Q: The target is a DUF4258 domain-containing protein from Lysinibacillus: MFMKKQNKHMQSEWDKELEEIKKCVKQGNVLSSHILDRLEERGISIMDLVAAILQGEIVEGYDVAQYPNYRNPNMIRNLIGMDTQGRKLKIGVAIEFNGTQLIVRNLTTVFDVSSKVEYLVG

The starting nanobody, numbered sequentially, is: QWQLVESGGGLVQAGGSLRLSCTASGFTVSDATNGWYRQTAGNEREWVAFILRNGTILYADSVKGRFTISRDNAKNTVYLQMNSLKPEDTAVYYCAAQKRGSGKVSWGQGTPVTVSS

Modelled complex:
């Protein structure tokens, strides 16, 4: 019952959350047109985002109570996935639970990990 | 500059099949990521299928096993073969393309598909 079991348990829960996040993406558009316009200017399209999320994995996460100065009322999950152009995107996803149902609220950050993985702009 | 023209939509009985075509002009389909979206009245467009530049294919769960996306580079055309159609597949189907290096998606005008029960 070591650190590996703790990490394996956390990753197991994130894998379940990821499947629900993917369902939200497959069932509809989770992005506002304003955010999409800003990403388009950076060479990132809705097709890139969908592809990266569907092909991605959650690599880090923050729960509401983990950071006292954190102002987002939702849990954050950061995904890394391959987009349509072969870039690895790091995507921050704000989620919450309604009972057992996961709700995707919004994307908080999107970065090309190939060159700027260390910044979270949200 | 870019144009995408869909064809092949129409009225079909549940359980039937249709093949949608999307012919591109102004670019080569093999140099783009191509896809299909669909839209029902009063709703946002929803993703159906992508075929990426490297050949990777992604399907929405609702169509997986029933729909097949493909490219014919000689005809500069992307297809969506739709089998085992259900009434819930009724929508206007849009083809989409993203040029390499661009954050912009080009859209066709749409082709309506009606699946009667």
């Amino acid at each position: 019952m070591f650190m590996k079991k703790q990490n394996k348990h956390m990753q197991s829960e994130w894998d379940k959350e990821l499947e629900e996040i993917k369902k939200c993406v497959k069932q509809g558009n989770v992005l506002s047109s304003h955010i999409l316009d800003r990403l388009e200017e950076r060479g990132i399209s809705i097709m890139d985002l969908v592809a990266a999320i569907l092909q991605g994995e959650i690599v880090e996460g923050y729960d509401v109570a983990q950071y006292p100065n954190y102002r987002n009322p939702n849990m954050i999950r950061n995904l890394i996935g391959m987009d349509t152009q072969g870039r690895k995107l790091k995507i921050g996803v704000a989620i919450e639970f309604n009972g057992t149902q996961l709700i995707v609220r919004n994307l908080t950050t999107v970065f090309d990990v190939s060159s700027k993985v260390e910044y979270l702009v949200g | 500059q870019w144009q995408l023209v869909e064809s092949g939509g129409g009225l079909v009985q549940a359980g039937g099949s249709l093949r949608l075509s999307c012919t591109a002009s102004g670019f080569t389909v093999s140099d783009a990521t191509n896809g299909w979206y669909r839209q029902t009245a009063g709703n946002e467009r929803e993703w159906v299928a992508f075929i990426l530049r490297n050949g990777t294919i992604l399907y929405a769960d609702s169509v997986k096993g029933r729909f097949t996306i493909s490219r014919d580079n000689a005809k500069n055309t992307v297809y969506l073969q739709m089998n085992s159609l259900k009434p819930e597949d009724t929508a206007v189907y849009y083809c989409a393309a993203q040029k390499r290096g661009s954050g912009k998606v080009s859209w066709g005008q749409g082709t309506p598909v009606t699946v009667s029960s």

All structures and binding changes here are computed predictions, not observations.

What do L58F in CDR2 and Q98E in CDR3 do?

A: Predicted binding is weaker, so the starting nanobody remains the baseline. Its Leu58 rests against target Ala51 and Gln55, while Gln98 hydrogen-bonds to target Ser45, Asp48 and Thr84. The candidate has no reliable pose. Glutamate may be repelled by Asp48, but the two mutations are not separated.

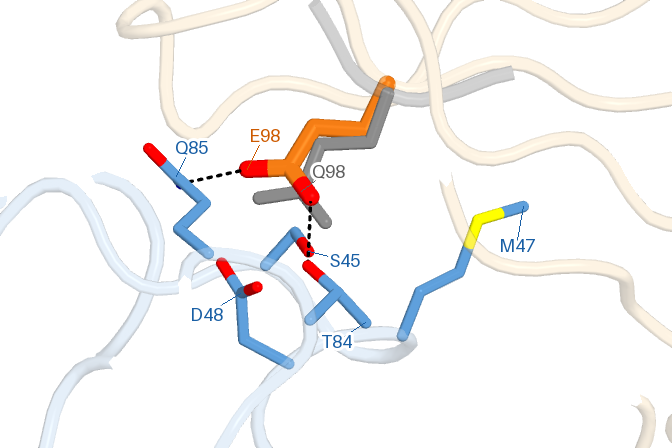
Q98E near target Ser45, Asp48 and Thr84, with the old side chain gray, the new one orange and target residues blue. Throughout, dashed lines are the polar contacts of just the one model drawn; the text counts only contacts that most of the models share.

Q: What about V105E in CDR3?

A: Predicted affinity rises, and this becomes the baseline. Valine only lies against target Met47. Glutamate keeps that contact, reaches Ser45 and hydrogen-bonds to the backbone of Ile46 and Met47, probably because its carboxylate suits exposed backbone NH groups. In the binder's framework, Tyr37 gains contact with target Ile46, and Trp47 bonds to the backbone of target Val25.

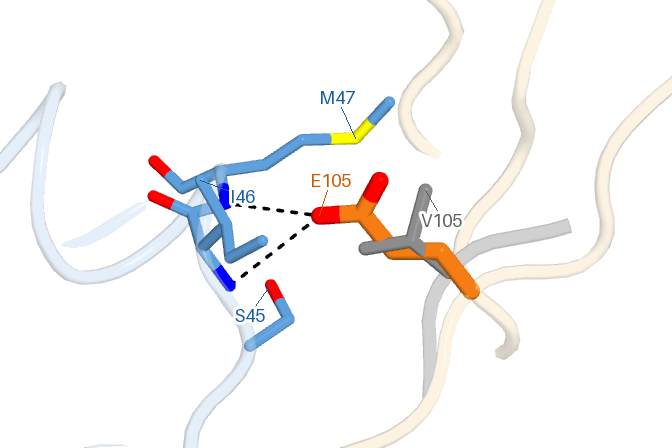
V105E beside target Ser45, Ile46 and Met47.

Q: And T33S in CDR1 with G101L in CDR3?

A: Predicted binding is essentially unchanged, and neither is kept. Lacking threonine's methyl group, serine only grazes target Met47 and Thr84. Binder residue 101 bonds to target Gln85 through its backbone, which leucine does just as glycine does.

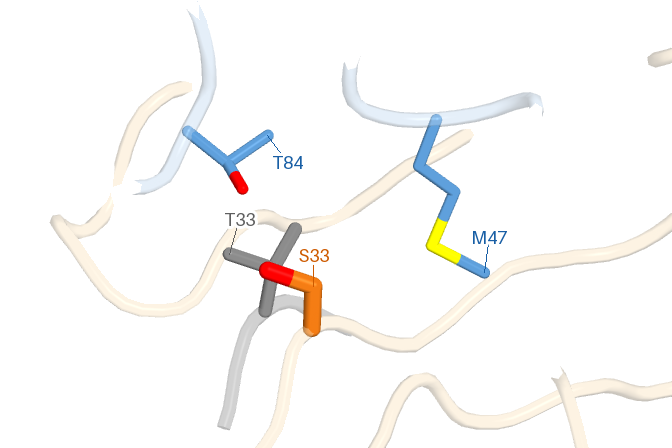
T33S beside target Met47 and Thr84.

Q: How does R53Y in CDR2 fare?

A: Computed binding stays about level, so Arg53 remains. Tyrosine preserves arginine's contact with target Gln85 and adds Thr84, but binder Gln98 loses its hydrogen bond to Thr84. Gain and loss may cancel.

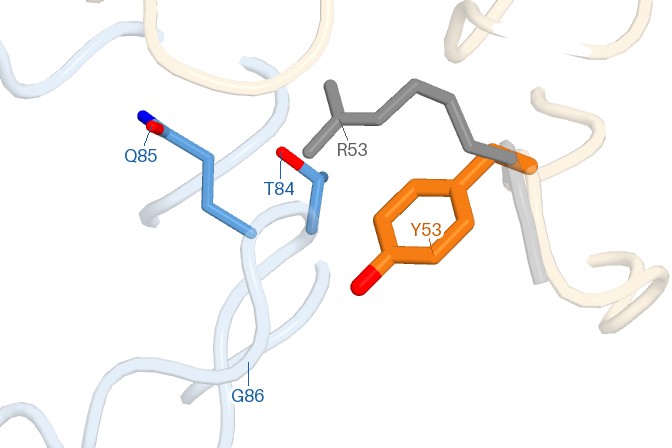
R53Y near target Thr84, Gln85 and Gly86.

Q: What happens with F50V, also in CDR2?

A: Predicted affinity falls sharply, and the mutation is dropped. Binder Phe50 covers the hydrophobic side chains of target Met47 and Val50. With valine, the nanobody cannot be placed confidently, suggesting that this small side chain cannot stand in for the ring.

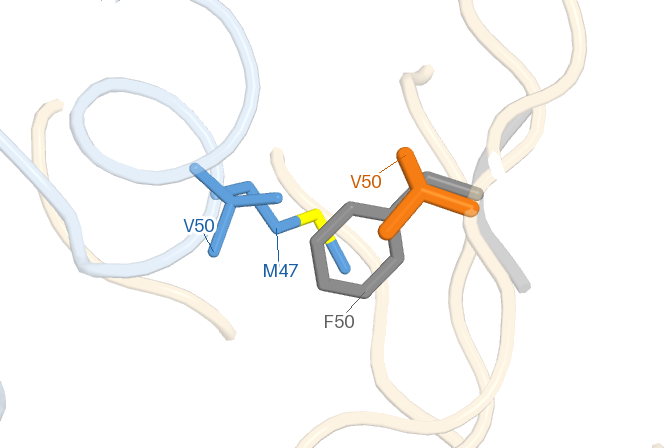
F50V facing target Met47 and Val50.

Q: And F50H with R53Q and, in CDR3, S102R?

A: Predicted binding is much weaker, and the baseline stands. No dependable pose emerges. Histidine is aromatic but more polar than phenylalanine, so it may suit target Met47 and Val50 poorly. Replacing Arg53, which contacts target Gln85, or the peripheral Ser102 could also contribute.

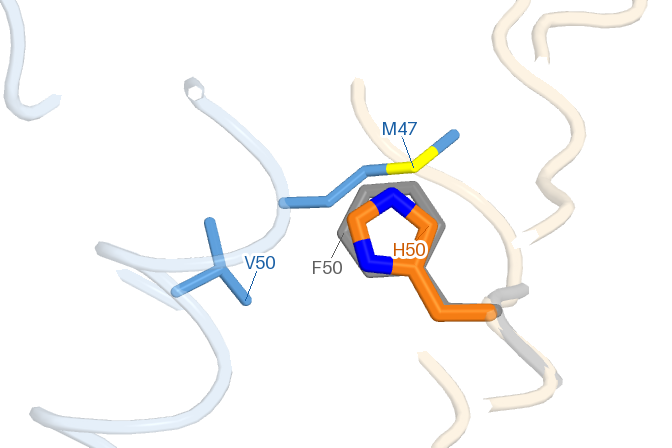
F50H, laid onto the baseline pose, near target Met47 and Val50.

Q: What comes of N34M in CDR1 with Q98R?

A: The pair is predicted to improve binding, and both carry forward. Binder residue 34 only brushes target Met47 either way. Arg98 keeps glutamine's hydrogen bond to target Ser45, loses the one to Thr84 and forms a salt bridge with Asp48. It also bonds to the Gly43 backbone and lies along Met47 and Gln85.

Its length and charge plausibly outweigh the nearby positive charge of target Arg87, though this candidate does not isolate it. Binder Lys99 gains a backbone bond to Gln85, while Leu52 loses contact with Thr84.

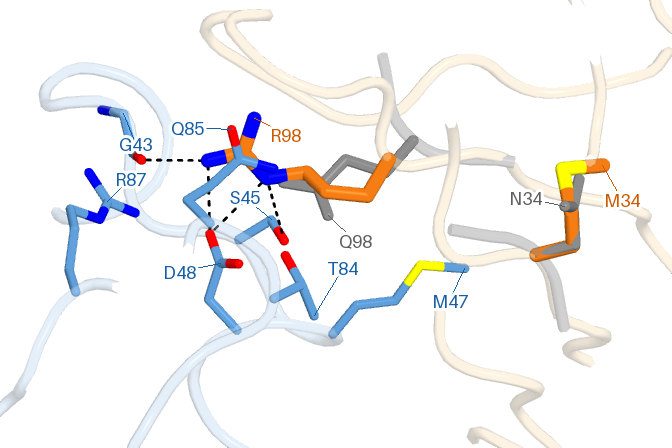
Q98R and N34M with target Ser45, Met47, Asp48 and Arg87.

Q: What about F50I and Y59S in CDR2, plus A96Y in CDR3?

A: Computed binding goes down steeply, and none is retained. Binder Tyr59 and Ala96 scarcely reach target Lys26 and Met47, respectively. Losing the Phe50 ring or crowding position 96 could be responsible, but there is no trustworthy pose to tell.

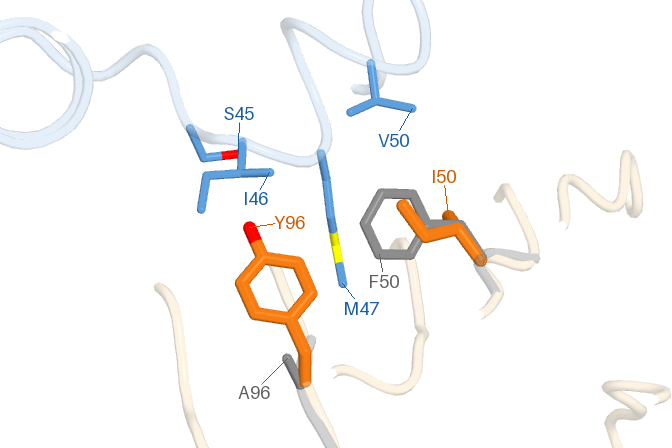
F50I and A96Y, laid onto the baseline pose, near target Ile46, Met47 and Val50.

Q: How about T56K and L58F in CDR2, with R100L in CDR3?

A: Predicted binding is stronger, and all three join the baseline. Phe58 keeps leucine's current contacts with target Ala51 and Leu54 and extends to Gln55. Leu100 settles against target Gln85, which arginine hardly reaches, while residue 56 stays marginal. Broader packing is the likely reason, though no single mutation can take the credit.

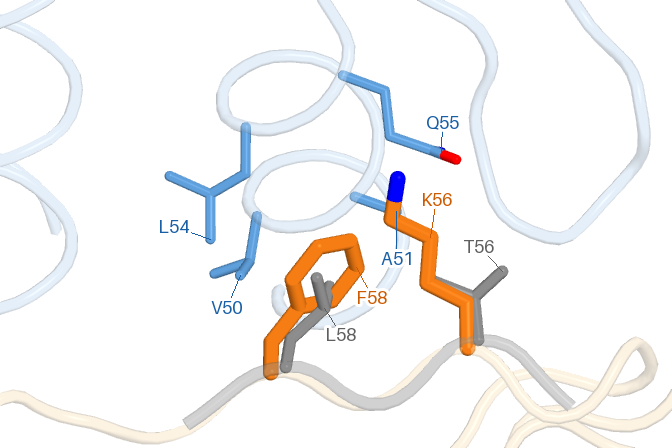
L58F and T56K near target Ala51, Leu54 and Gln55.

Q: What do F50L, K56G and G101E do together?

A: They are predicted to impair binding severely and are discarded. The pose is uncertain. Lys56 only skims target Gln55, and Gly101 bonds to target Gln85 through its backbone, so losing Phe50 is the main suspect, though either glycine exchange could alter a loop.

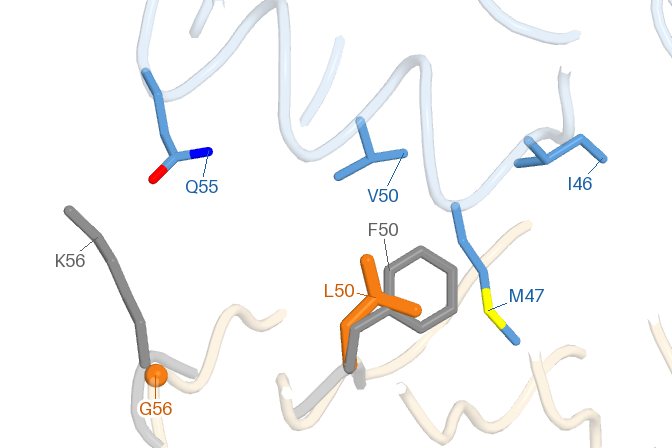
F50L and K56G with target Met47, Val50 and Gln55.

Q: And the reversions R98Q and L100R?

A: Predicted binding is reduced, so Arg98 and Leu100 stay. Glutamine recovers its hydrogen bonds to target Ser45, Asp48 and Thr84 but cannot form the salt bridge, and Arg100 gives up the packing against target Gln85. Either loss may matter.

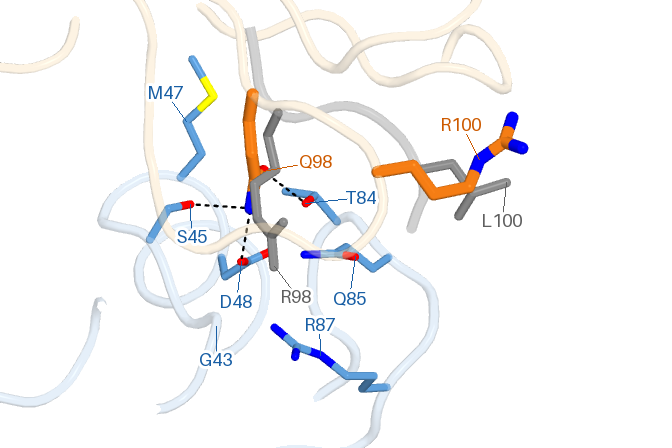
R98Q and L100R near target Ser45, Asp48, Thr84 and Gln85.

Q: What follows from F50L with R53Q?

A: Predicted affinity falls a long way, leaving the baseline in place. Leucine still touches target Met47 and Val50, but Gln53 lacks arginine's current bond to the target Thr84 backbone. Binder Phe58 loses target Ala51, and binder Glu105 loses its bond to Ile46 and nears the like-charged target Glu40. The interface may be shifting as a whole.

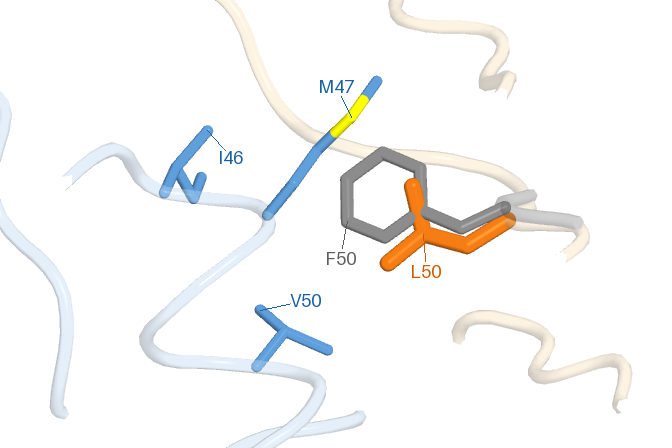
F50L beside target Ile46, Met47 and Val50.

Q: What about M34W, F50D and E105W?

A: Predicted binding is greatly reduced, and the candidate is set aside. Without a credible pose, the reasons are inferred: aspartate brings charge to a hydrophobic patch, Trp105 lacks the carboxylate that bonds to target Ser45, Ile46 and Met47, and Trp34 adds bulk.

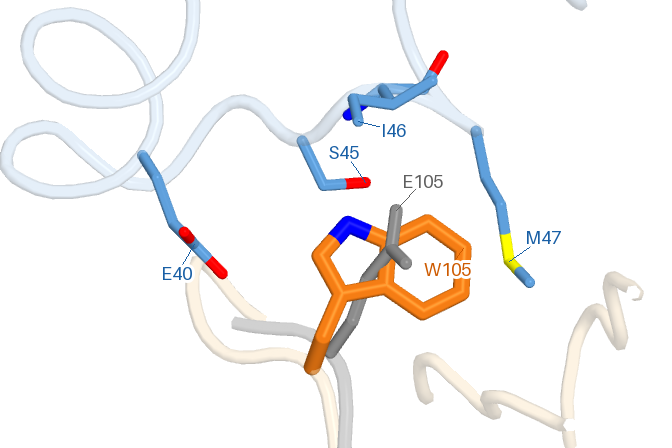
E105W, laid onto the baseline pose, near target Glu40, Ser45, Ile46 and Met47.

Q: What does R98E do alone?

A: Computed binding goes down sharply, so arginine stays. Glutamate hydrogen-bonds to target Ser45 and Gln85, but the salt bridge with Asp48 becomes a likely repulsion. Binder Lys99 and Glu105 each lose a hydrogen bond, and new framework contacts with target Gly28 apparently do not compensate.

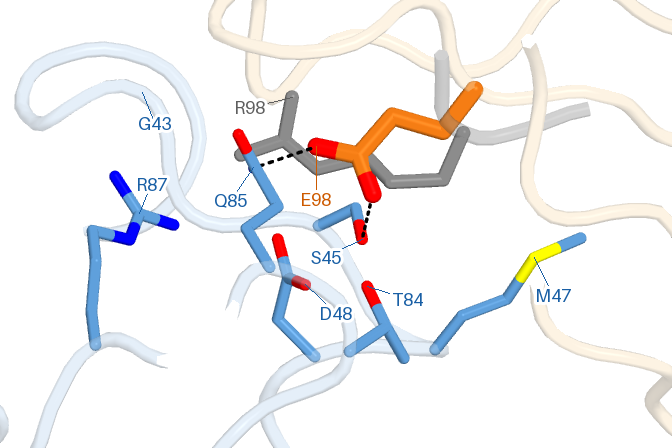
R98E near target Ser45, Asp48 and Gln85.

Q: And R98L?

A: Predicted binding is far weaker, and leucine is not adopted. It rests against target Ser45 and Met47 but makes none of arginine's polar bonds. Since leucine is neutral, avoiding repulsion seems insufficient here.

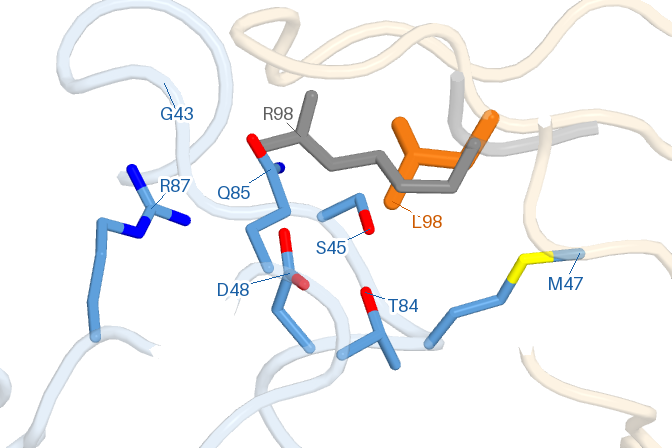
R98L near target Ser45, Met47 and Asp48.

Q: How does R53Y fare with R98S?

A: Predicted affinity falls markedly, and neither is kept. Of Arg98's contacts, the short serine retains only the bond to target Ser45, while Tyr53 swaps a bond to the target Thr84 backbone for packing. R53Y alone is about neutral on an earlier baseline, which points toward position 98.

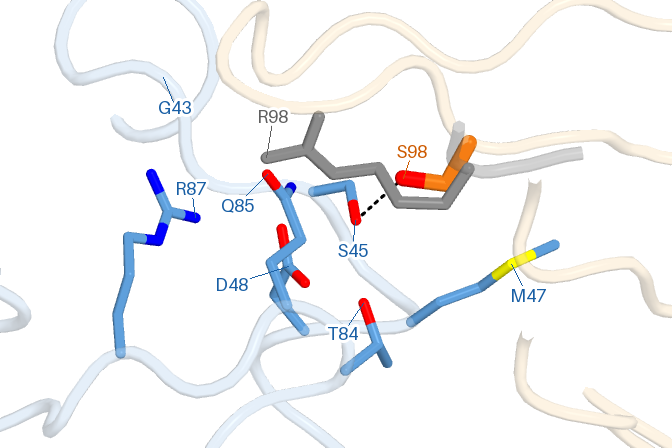
R98S near target Gly43, Ser45 and Asp48.

Q: What about T33N and R98Q, with G103S in CDR3?

A: This combination is predicted to impair binding greatly, so the baseline holds. Asn33 trades packing against target Met47 and Thr84 for a hydrogen bond to Thr84, and Ser103 gains contact with target Gly43. Gln98 forfeits the salt bridge, and binder Arg53, Lys99 and Glu105 each lose a hydrogen bond, which probably outweighs the gains.

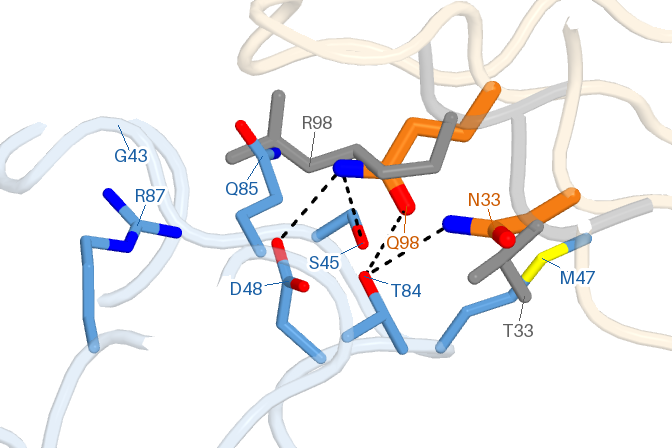
R98Q and T33N with target Met47, Asp48 and Thr84.

Q: And R53E, F58T and R98S?

A: Computed binding goes far down, and none carries forward. The candidate lacks a reliable pose. It removes both the ring covering target Ala51, Leu54 and Gln55 and the partner of target Asp48, and reverses the charge at binder position 53, so the cause may be shared.

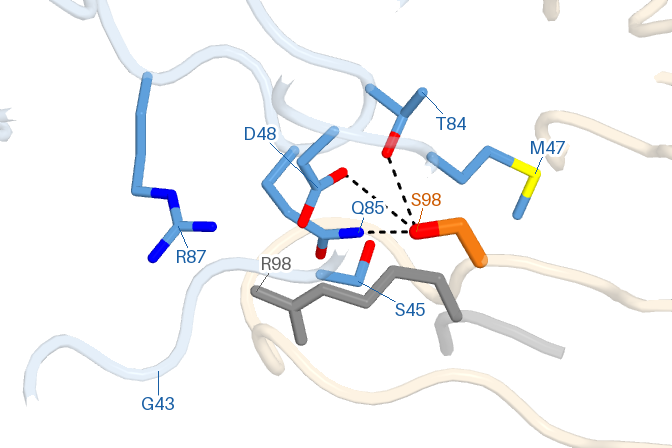
R98S near target Ser45, Asp48 and Gln85.

Q: What happens with T33R, F50H and F58Q?

A: Predicted binding is much reduced, and the baseline is retained. No convincing pose is found. Both phenylalanines become more polar against a largely hydrophobic surface, and arginine may crowd the space Thr33 occupies beside target Met47 and Thr84.

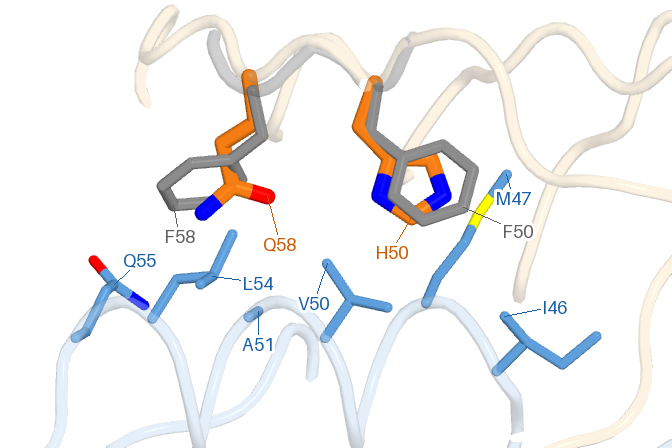
F58Q and F50H, laid onto the baseline pose, near target Met47, Val50, Ala51 and Leu54.

Q: Which design is best overall?

A: The one carrying N34M, T56K, L58F, Q98R, R100L and V105E. Its predicted binding is far stronger than the starting nanobody's, and its interface is modelled confidently.

Its sequence is: QWQLVESGGGLVQAGGSLRLSCTASGFTVSDATMGWYRQTAGNEREWVAFILRNGKIFYADSVKGRFTISRDNAKNTVYLQMNSLKPEDTAVYYCAARKLGSGKESWGQGTPVTVSS

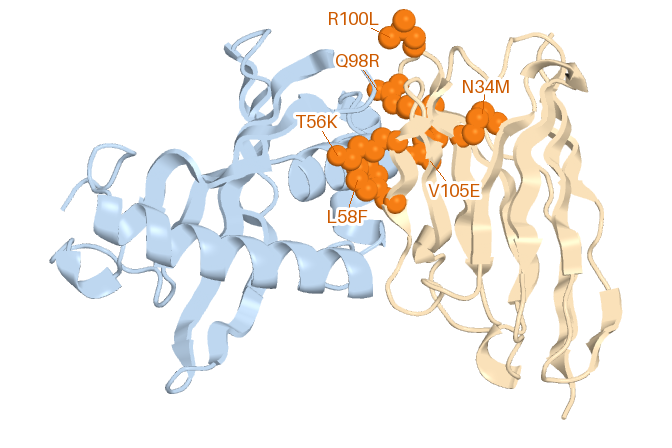
The final complex, with the target pale blue, the binder pale orange and the mutated side chains as orange spheres.

Q: What does this target want from a binder?

A: The predictions favor hydrophobic cover for the target helix spanning Met47 to Gln55, supplied by binder Trp47, Phe50 and Phe58. Beside it they favor two charged anchors: arginine at binder position 98, reaching target Asp48, and glutamate at 105, accepting hydrogen bonds from target Ser45 and the Ile46 and Met47 backbone. Binder Leu100 and the neighboring backbone hold target Gln85, although Leu100 and Phe58 are supported only in combination with other mutations.

The predictions argue against acidic, short or nonpolar replacements for Arg98, and against smaller or more polar ones for Phe50. Every candidate lacking that ring has much weaker predicted binding.